# Side-chain changes in a nanobody modelled against a streptococcal DHHA1 domain

The target was a DHHA1 domain-containing protein from Streptococcus, of which this sequence may represent one domain. The site comprised the N-terminal segment, β-strand residues and a neighbouring helical surface.

Target sequence: AMSGIDATFVVSKNTQGYVSISARSRSKINVQRIMENMGGGGHFNLSAAQIKDLTVAEVTRKLNQEIIDEVIKKEEVIVE

Starting nanobody (VHH): QVQLVESGGGLVQPGGSLRLSCAASGSIFSILASGWYRQAPGKQRELVAHINSRGRTNYADSVKGRFTISRDNAKNTVYLQMNSLKPEDTAVYYCNELHLVTEGDEVHIYRVFLSWGQGTQVTVSS

Folding the sequences together gives this model.
Amino acid sequence: AMSGIDATFVVSKNTQGYVSISARSRSKINVQRIMENMGGGGHFNLSAAQIKDLTVAEVTRKLNQEIIDEVIKKEEVIVE
Amino acid sequence: QVQLVESGGGLVQPGGSLRLSCAASGSIFSILASGWYRQAPGKQRELVAHINSRGRTNYADSVKGRFTISRDNAKNTVYLQMNSLKPEDTAVYYCNELHLVTEGDEVHIYRVFLSWGQGTQVTVSS
């Protein structure tokens, strides 16, 4: 296997103009905290957010930043 | 999809220096963090040095002041400069990287995963 760390984020725009993120983690990555910082929530391994008033590009940029911040804060992904 | 290749290992005398490289190739992606690890025969793999995407570094106590991790983003390469080498530094050195990649045409799919290199031998002979 390539890694013991695996998290997936799916970003889509619905017909009402909201941007939705669904997030799943099969690892130590805390997607609940990432989604809470995006304005959503859920469980450690399965979380989501819906974002108004931002484009897909803006949401993507913010999501990337939140993922980076979570990795930096925890340092846990490299120790493995 | 992403491959990490270590190089720069070899045989060196105590007190000498080596520079290890870890080159990444594959799909366009963001690199979230990179690290160097080592494993001596009969021992567990241990962290040597870590650098995150913001440039923050962390080192094992046994190498502080002697080893320096750095990244060249233009070359997608992470380095480990090893100075004042000691026989106890003898090990296979591995790099890893935490990647953020994009997939999918109809929706944006982002995946975070960790890749490991195959290792490069460093031998410090007395």
């Amino acid at each position: 296997a390539m890694s013991g760390i695996d998290a997936t984020f799916v970003v889509s725009k619905n017909t009402q103009g909201y941007v939705s993120i669904s997030a799943r983690s099969r690892s130590k990555i805390n997607v609940q905290r990432i989604m809470e910082n995006m304005g959503g929530g859920g469980h450690f391994n399965l979380s989501a957010a819906q974002i108004k008033d931002l484009t897909v590009a803006e949401v993507t940029r913010k999501l990337n930043q939140e993922i980076i911040d979570e990795v930096i804060k925890k340092e846990e992904v490299i120790v493995e | 999809q992403v491959q990490l290749v270590e190089s720069g290992g070899g045989l060196v005398q105590p007190g000498g220096s080596l520079r290890l490289s870890c080159a990444a190739s594959g799909s366009i992606f963001s690199i979230l963090a990179s690290g160097w690890y080592r494993q001596a025969p009969g021992k567990q793999r241990e962290l040597v040095a870590h650098i995150n995407s913001r440039g923050r570094t962390n080192y094992a106590d046994s190498v502080k002041g002697r080893f320096t991790i750095s990244r060249d983003n233009a070359k997608n390469t992470v380095y480990l400069q090893m100075n004042s080498l000691k026989p106890e530094d003898t090990a296979v050195y591995y790099c890893n990287e935490l990647h953020l990649v994009t997939e999918g045409d109809e929706v944006h799919i982002y995946r975070v995963f960790l890749s490991w290199g195959q290792g490069t031998q460093v031998t410090v002979s007395s």

Residues were numbered sequentially along each chain, without an antibody scheme. All structures and binding outcomes came from computation, and none was measured. Each mutant was built from and compared with the best design so far, called the reference, which was kept unless a replacement is stated.

(1) The first mutant had glycine in place of both Leu32 (CDR1) and Asn52 (CDR2). The leucine had rested against target Ile67 and Ile68, the asparagine against target Ile72. The pair was predicted to be harmful. Both contacts all but vanished, the nanobody shifted, and its Arg54 lost a salt bridge to target Asp69. Removing the side chains probably loosened its hold on the helix.

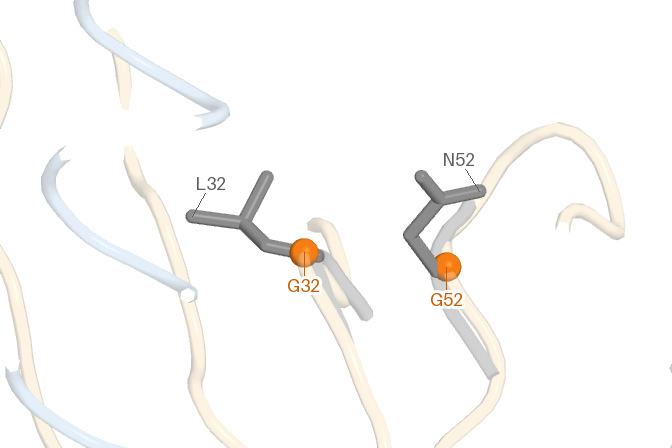
Glycine in place of Leu32 and Asn52, with the old binder overlaid on the new pose, old side chains gray, new residues orange and no target residue (otherwise blue) near enough to draw. Dashes in these pictures mark polar contacts in a single prediction; a bond that most other predictions lack is treated as absent in the text.

(2) Glutamine was put in place of Val112, a CDR3 residue that lay against target Ala7 and hydrogen-bonded to its backbone. Computed binding fell sharply. No reliable pose emerged, so any explanation was tentative, but a polar amide may have been poorly accommodated in these largely hydrophobic surroundings.

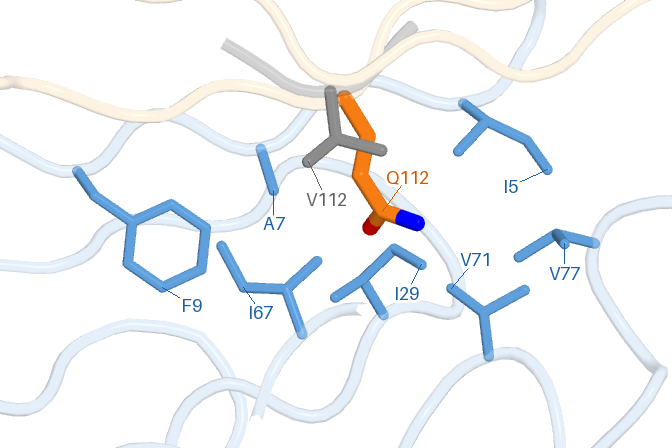
Glutamine in place of Val112, overlaid on the earlier pose near target Ala7, Phe9, Ile29 and Ile67.

(3) With phenylalanine in place of Leu32, the side chain facing target Ile67 and Ile68 became aromatic. This was expected to reduce affinity. The ring kept both contacts and reached target Asn64, but the pose moved and nanobody Arg54 again parted from target Asp69. The extra bulk apparently displaced the nanobody.

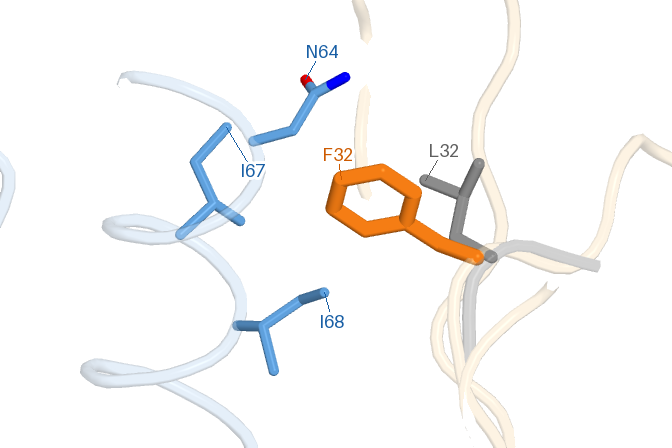
Phenylalanine in place of Leu32 beside target Asn64, Ile67 and Ile68, with the old binder overlaid on the new pose.

(4) This CDR3 mutant carried arginine in place of Leu98, which had contacted target Ile5 and Val71, and valine in place of Ile109, which had contacted target Val10. Computed binding went up, and it became the reference. Arg98 formed salt bridges with target Asp6 and Glu75, while Val109 preserved the old contact. Nanobody Arg111 gave up its own bridge to Asp6. Charge pairing by Arg98 was a plausible cause, although neither change was tested alone.

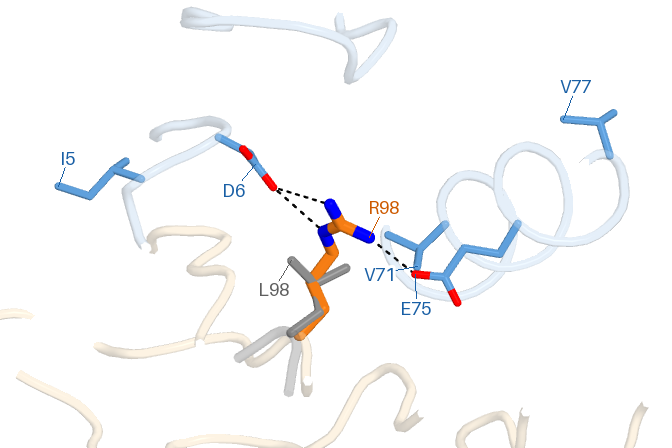
Arginine in place of Leu98, among target Ile5, Asp6, Val71 and Glu75.

(5) Leucine was introduced in place of Tyr59 (CDR2), which had no stable contact, and asparagine in place of both Arg98 and Arg111. The former arginine had paired with target Asp6 and Glu75; the latter had met target Ile5 and hydrogen-bonded to Thr8. The combination was predicted to be harmful. Asn111 kept that bond, but Asn98 offered only a hydrogen bond to Glu75, so the missing salt bridges may have contributed.

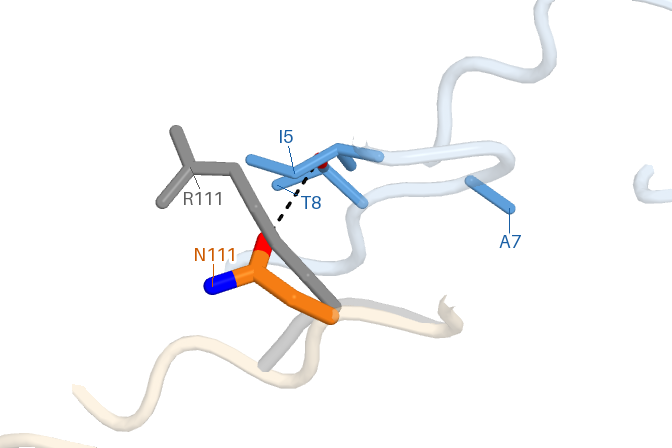
Asparagine in place of Arg111, near target Ile5, Ala7 and Thr8.

(6) Phenylalanine was tried in place of His108 (CDR3), which had lain against target Val11 and bonded to its backbone. The change was predicted to be harmless but no improvement. The backbone bond survived and the ring also reached target Val56, while contacts elsewhere were lost. Either ring seemed to serve.

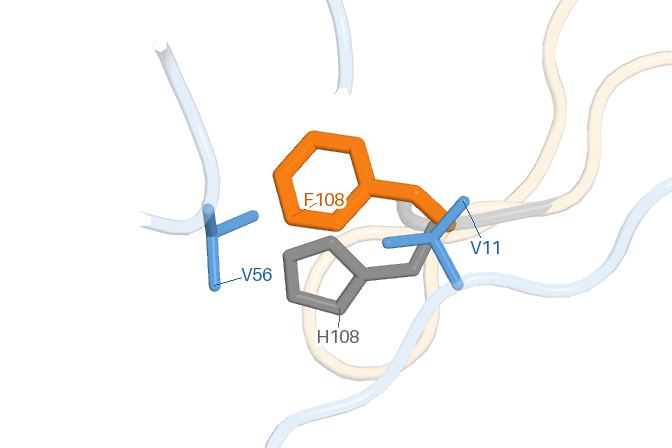
Phenylalanine in place of His108, beside target Val11 and Val56.

(7) Arginine in place of Leu100 introduced a charge where CDR3 had touched target Asn64 and Ile67. Computed binding went down. Arg100 hydrogen-bonded to Asn64 but left Ile67, and nanobody Ser30 lost its bond to Asn64. A polar contact was apparently a poor exchange for hydrophobic cover.

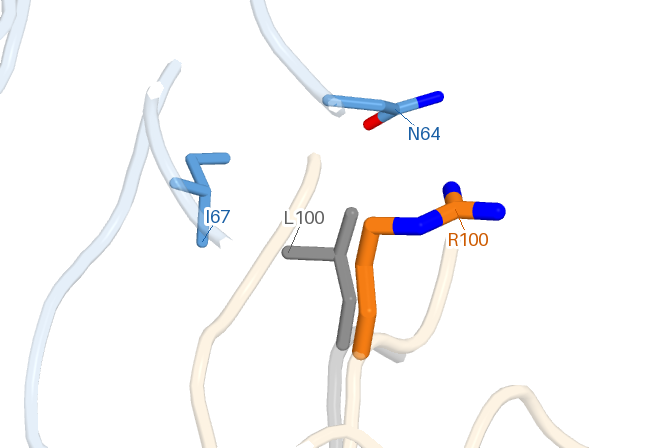
Arginine in place of Leu100, with target Asn64 and Ile67.

(8) Tryptophan in place of Phe113 enlarged the CDR3 ring lying over target Gly4 and Ile5. Predicted affinity was essentially unchanged, and the reference stayed. The indole met the same residues, suggesting that its additional area found little use.

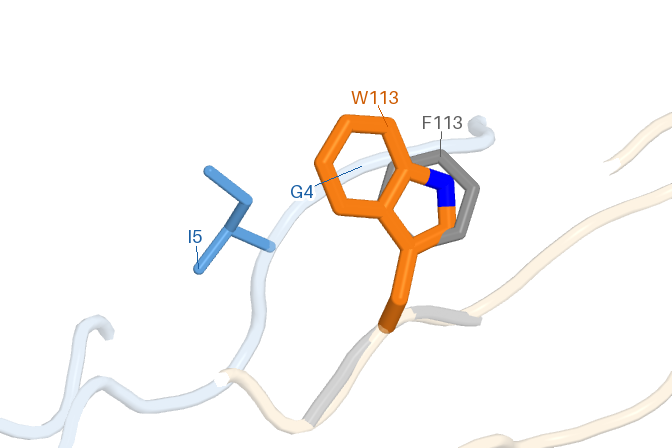
Tryptophan in place of Phe113, beside target Gly4 and Ile5.

(9) Asparagine in place of His108 was combined with proline in place of Val109; the originals had contacted target Val11 and Val10, respectively. Together they were expected to reduce affinity. Both new residues only grazed the strand, and the backbone bond to Val11 disappeared. Proline, which restricts the backbone, may have disturbed strand pairing, though losing the ring could also have mattered.

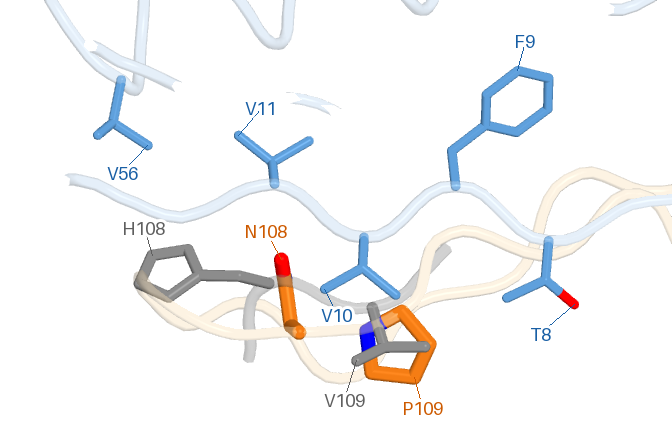
Asparagine in place of His108 and proline in place of Val109, along target Thr8 to Val11.

(10) The next mutant had aspartate in place of Arg98, the partner of target Asp6 and Glu75, and arginine in place of Ser115 (CDR3), which had brushed target Ser3. It was predicted to be very harmful. The model gave no trustworthy pose. Repulsion between Asp98 and the acidic target residues was a reasonable suspicion, but could not be separated from the effect of Arg115.

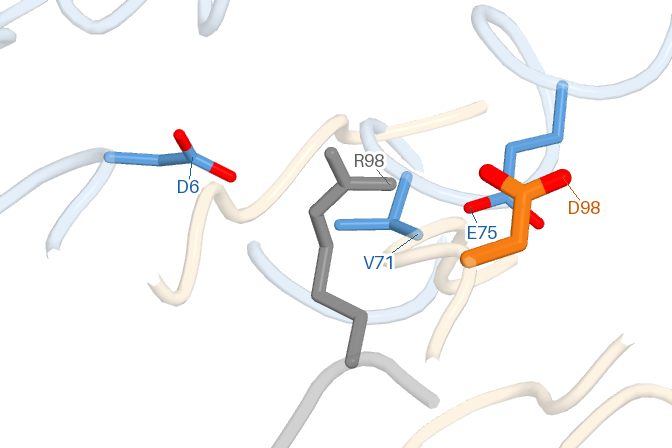
Aspartate in place of Arg98, overlaid on the earlier pose near target Asp6, Val71 and Glu75.

(11) Isoleucine in place of Val112 added one carbon to a residue that contacted target Asp6 and Ala7 and bonded to their backbone. This was predicted to be helpful and was carried forward. Ile112 kept those interactions and reached target Phe9, Ile29 and Ile67. It probably filled a hydrophobic pocket that valine had left partly empty and glutamine had not suited.

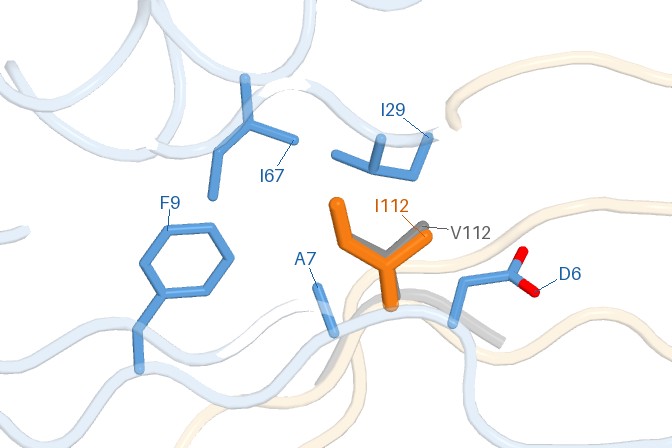
Isoleucine in place of Val112, among target Asp6, Ala7, Phe9, Ile29 and Ile67.

(12) Three changes came together: glycine in place of Ser53 (CDR2), asparagine in place of Leu114 (CDR3) and arginine in place of Ser115. The serines had skimmed target Ile68 and Ile72, and target Ser3, respectively; the leucine had bonded to the backbone of target Gly4. Computed binding rose, making this mutant the reference. Asn114 retained the bond, Gly53 only grazed Ile68, and Arg115 found no lasting partner. The contacts did not explain the gain.

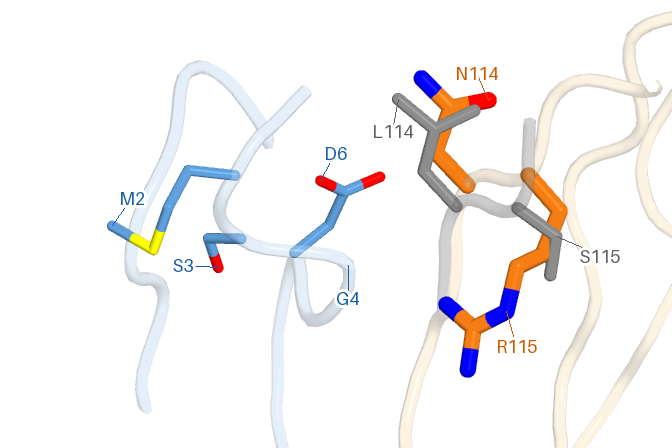
Asparagine in place of Leu114 and arginine in place of Ser115, near target Met2, Ser3, Gly4 and Asp6.

(13) Serine was restored in place of Gly53, which had made only slight contact with target Ile68. The reversal was expected to reduce affinity. Ser53 merely brushed target Ile68 and Ile72, and nanobody Phe113 lost contact with target Gly4. Glycine thus appeared to have contributed to the preceding gain, perhaps through its small size or backbone freedom.

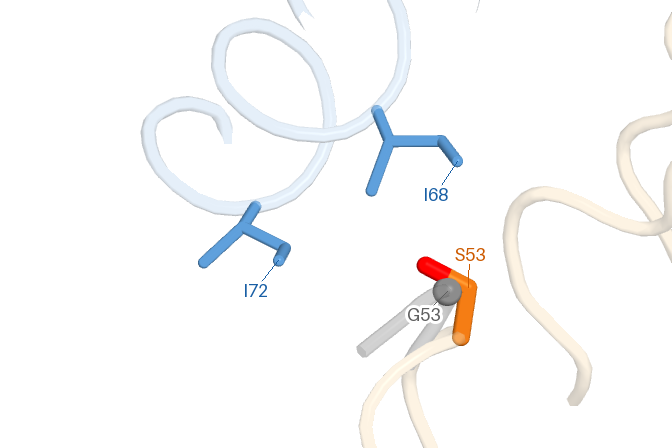
Serine in place of Gly53, near target Ile68 and Ile72.

(14) Tryptophan in place of Gly53 set a large ring where the nanobody had scarcely met target Ile68. Computed binding dropped steeply. Trp53 pressed against target Ile68 and Ile72, but nanobody Phe29, Ser30 and Leu32 lost contacts with target Thr60, Asn64 and Ile67, respectively. Bulk here probably prised CDR1 from the helix, consistent with the smaller penalty for serine.

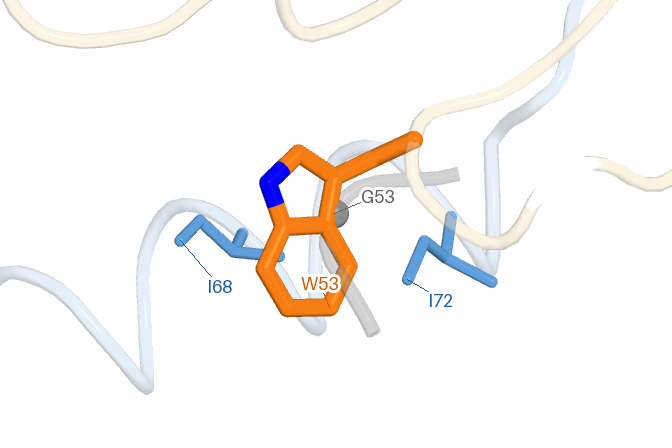
Tryptophan in place of Gly53, against target Ile68 and Ile72.

(15) Serine was returned in place of Arg115, which had no persistent target contact. This was expected to enhance affinity, and the mutant became the reference. Ser115 lightly touched target Ser3, while nanobody Arg111 regained its bond to target Thr8 and Phe113 its contact with Ser3. Arginine had apparently been a liability masked by its companion changes.

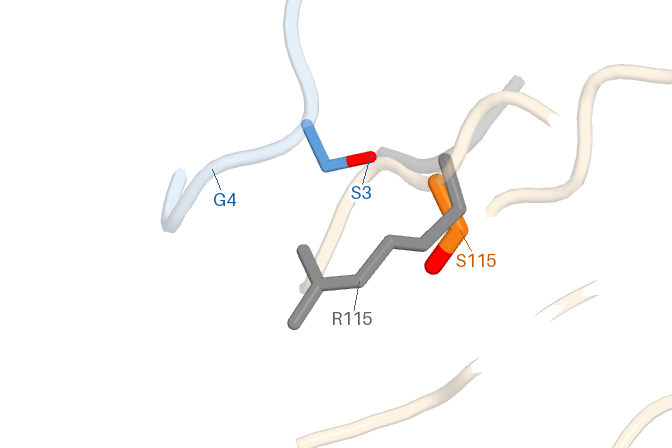
Serine in place of Arg115, near target Ser3 and Gly4.

(16) This mutant had lysine in place of Arg54 (CDR2), with phenylalanine in place of Val109 and tryptophan in place of Tyr110 (CDR3). The arginine had engaged target Gln65, Asp69 and Ile72, the valine target Val10, and the tyrosine target Phe9, Val11 and Thr60. The set was predicted to be strongly harmful. Lys54 kept the Asp69 salt bridge but lost the Gln65 hydrogen bond. Trp110 reached target Asn64, while nanobody Phe29 and His108 lost packing. Crowding was possible, but no single change could be blamed.

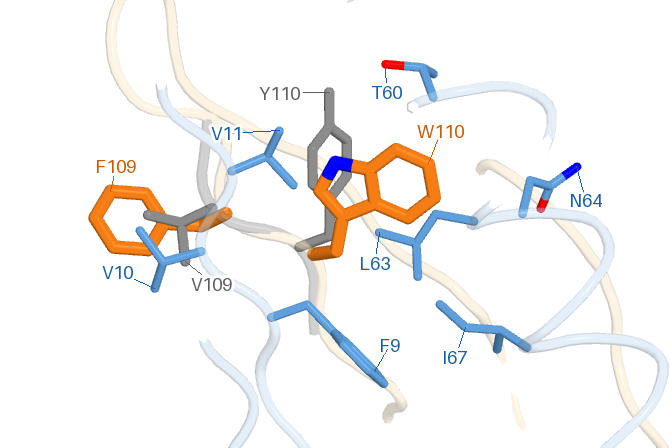
Tryptophan in place of Tyr110 and phenylalanine in place of Val109, with target Phe9, Val10, Val11, Thr60 and Asn64.

(17) Leucine was substituted in place of Arg111, which had lain along target Ile5 and Thr8 and hydrogen-bonded to the latter. Computed binding declined. Leu111 kept the packing but not the bond, suggesting that a polar group was useful here.

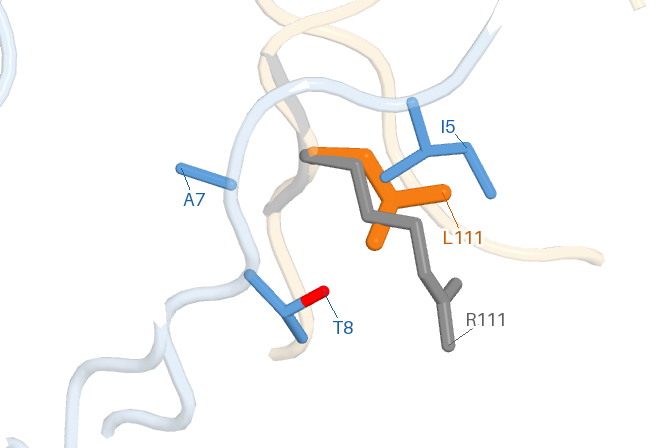
Leucine in place of Arg111, beside target Ile5, Ala7 and Thr8.

(18) Serine in place of Leu32 shortened a side chain that by then spanned target Ile67, Ile68 and Val71. A large reduction in affinity was expected. Only the Val71 contact remained. Taken with the glycine and phenylalanine mutants, this suggested that the patch required an intermediate-sized hydrophobic residue.

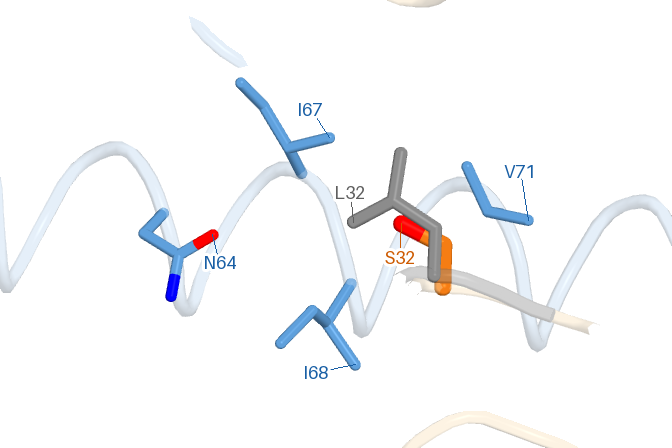
Serine in place of Leu32, near target Asn64, Ile67, Ile68 and Val71.

(19) Glutamate in place of Arg54 was combined with methionine in place of Ile112 and histidine in place of Phe113. The originals had, respectively, paired with target Asp69, filled the pocket by target Phe9, Ile29 and Ile67, and covered target Ser3 to Ile5. Computed binding went down markedly. Glu54 put like charge beside Asp69, Met112 reached target Val71 but left Phe9 and Ile67, and His113 retained only Ile5. Any of these could have contributed.

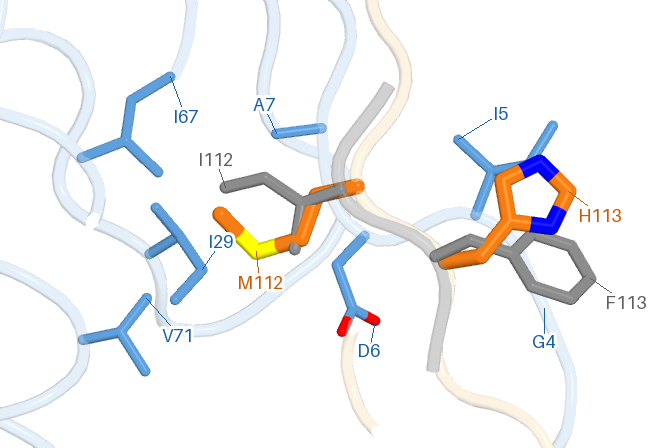
Methionine in place of Ile112 and histidine in place of Phe113, with target Gly4 to Ala7, Ile29, Ile67 and Val71.

The best design was mutant 15, which carried Gly53, Arg98, Val109, Ile112 and Asn114. Its interface was modelled with confidence, and its predicted binding far exceeded that of the starting nanobody.

Final sequence: QVQLVESGGGLVQPGGSLRLSCAASGSIFSILASGWYRQAPGKQRELVAHINGRGRTNYADSVKGRFTISRDNAKNTVYLQMNSLKPEDTAVYYCNERHLVTEGDEVHVYRIFNSWGQGTQVTVSS

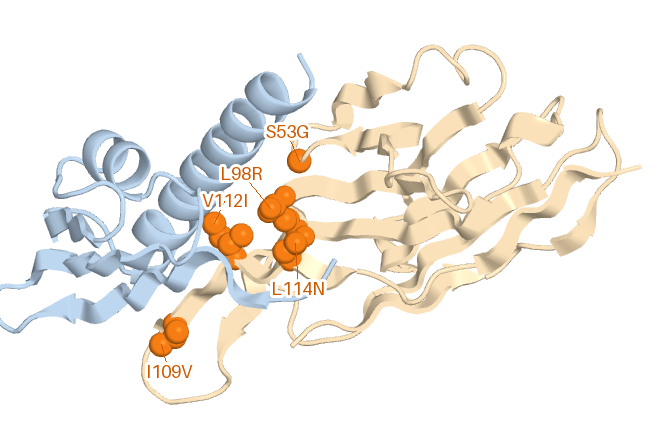
The final complex, with the target pale blue, the nanobody pale orange and side chains differing from the start as orange spheres.

Overall, the predictions favored a CDR3 paired through its backbone with target Gly4, Asp6, Ala7, Phe9 and Val11. Along that stretch they preferred isoleucine at nanobody position 112, in the pocket formed by target Phe9, Ile29 and Ile67, and arginine at 111, beside target Thr8. Either ring tested was accepted at nanobody position 108, as were phenylalanine and tryptophan at 113. On the helix, they favored nanobody Leu32 and Leu100 over the hydrophobic patch around target Ile67. The better designs also set nanobody Arg54 against target Asp69 and Arg98 against target Asp6, although the latter arginine ended up near target Lys74 and neither was tested alone.

The predictions favored keeping nanobody positions 53 and 115 small, and avoiding a much smaller or larger residue at 32, arginine at 100 and glutamine at 112. With less certainty, since these occurred only in combinations, they also disfavored acidic residues at 54 and 98, proline at 109 and enlarged side chains at 109 and 110.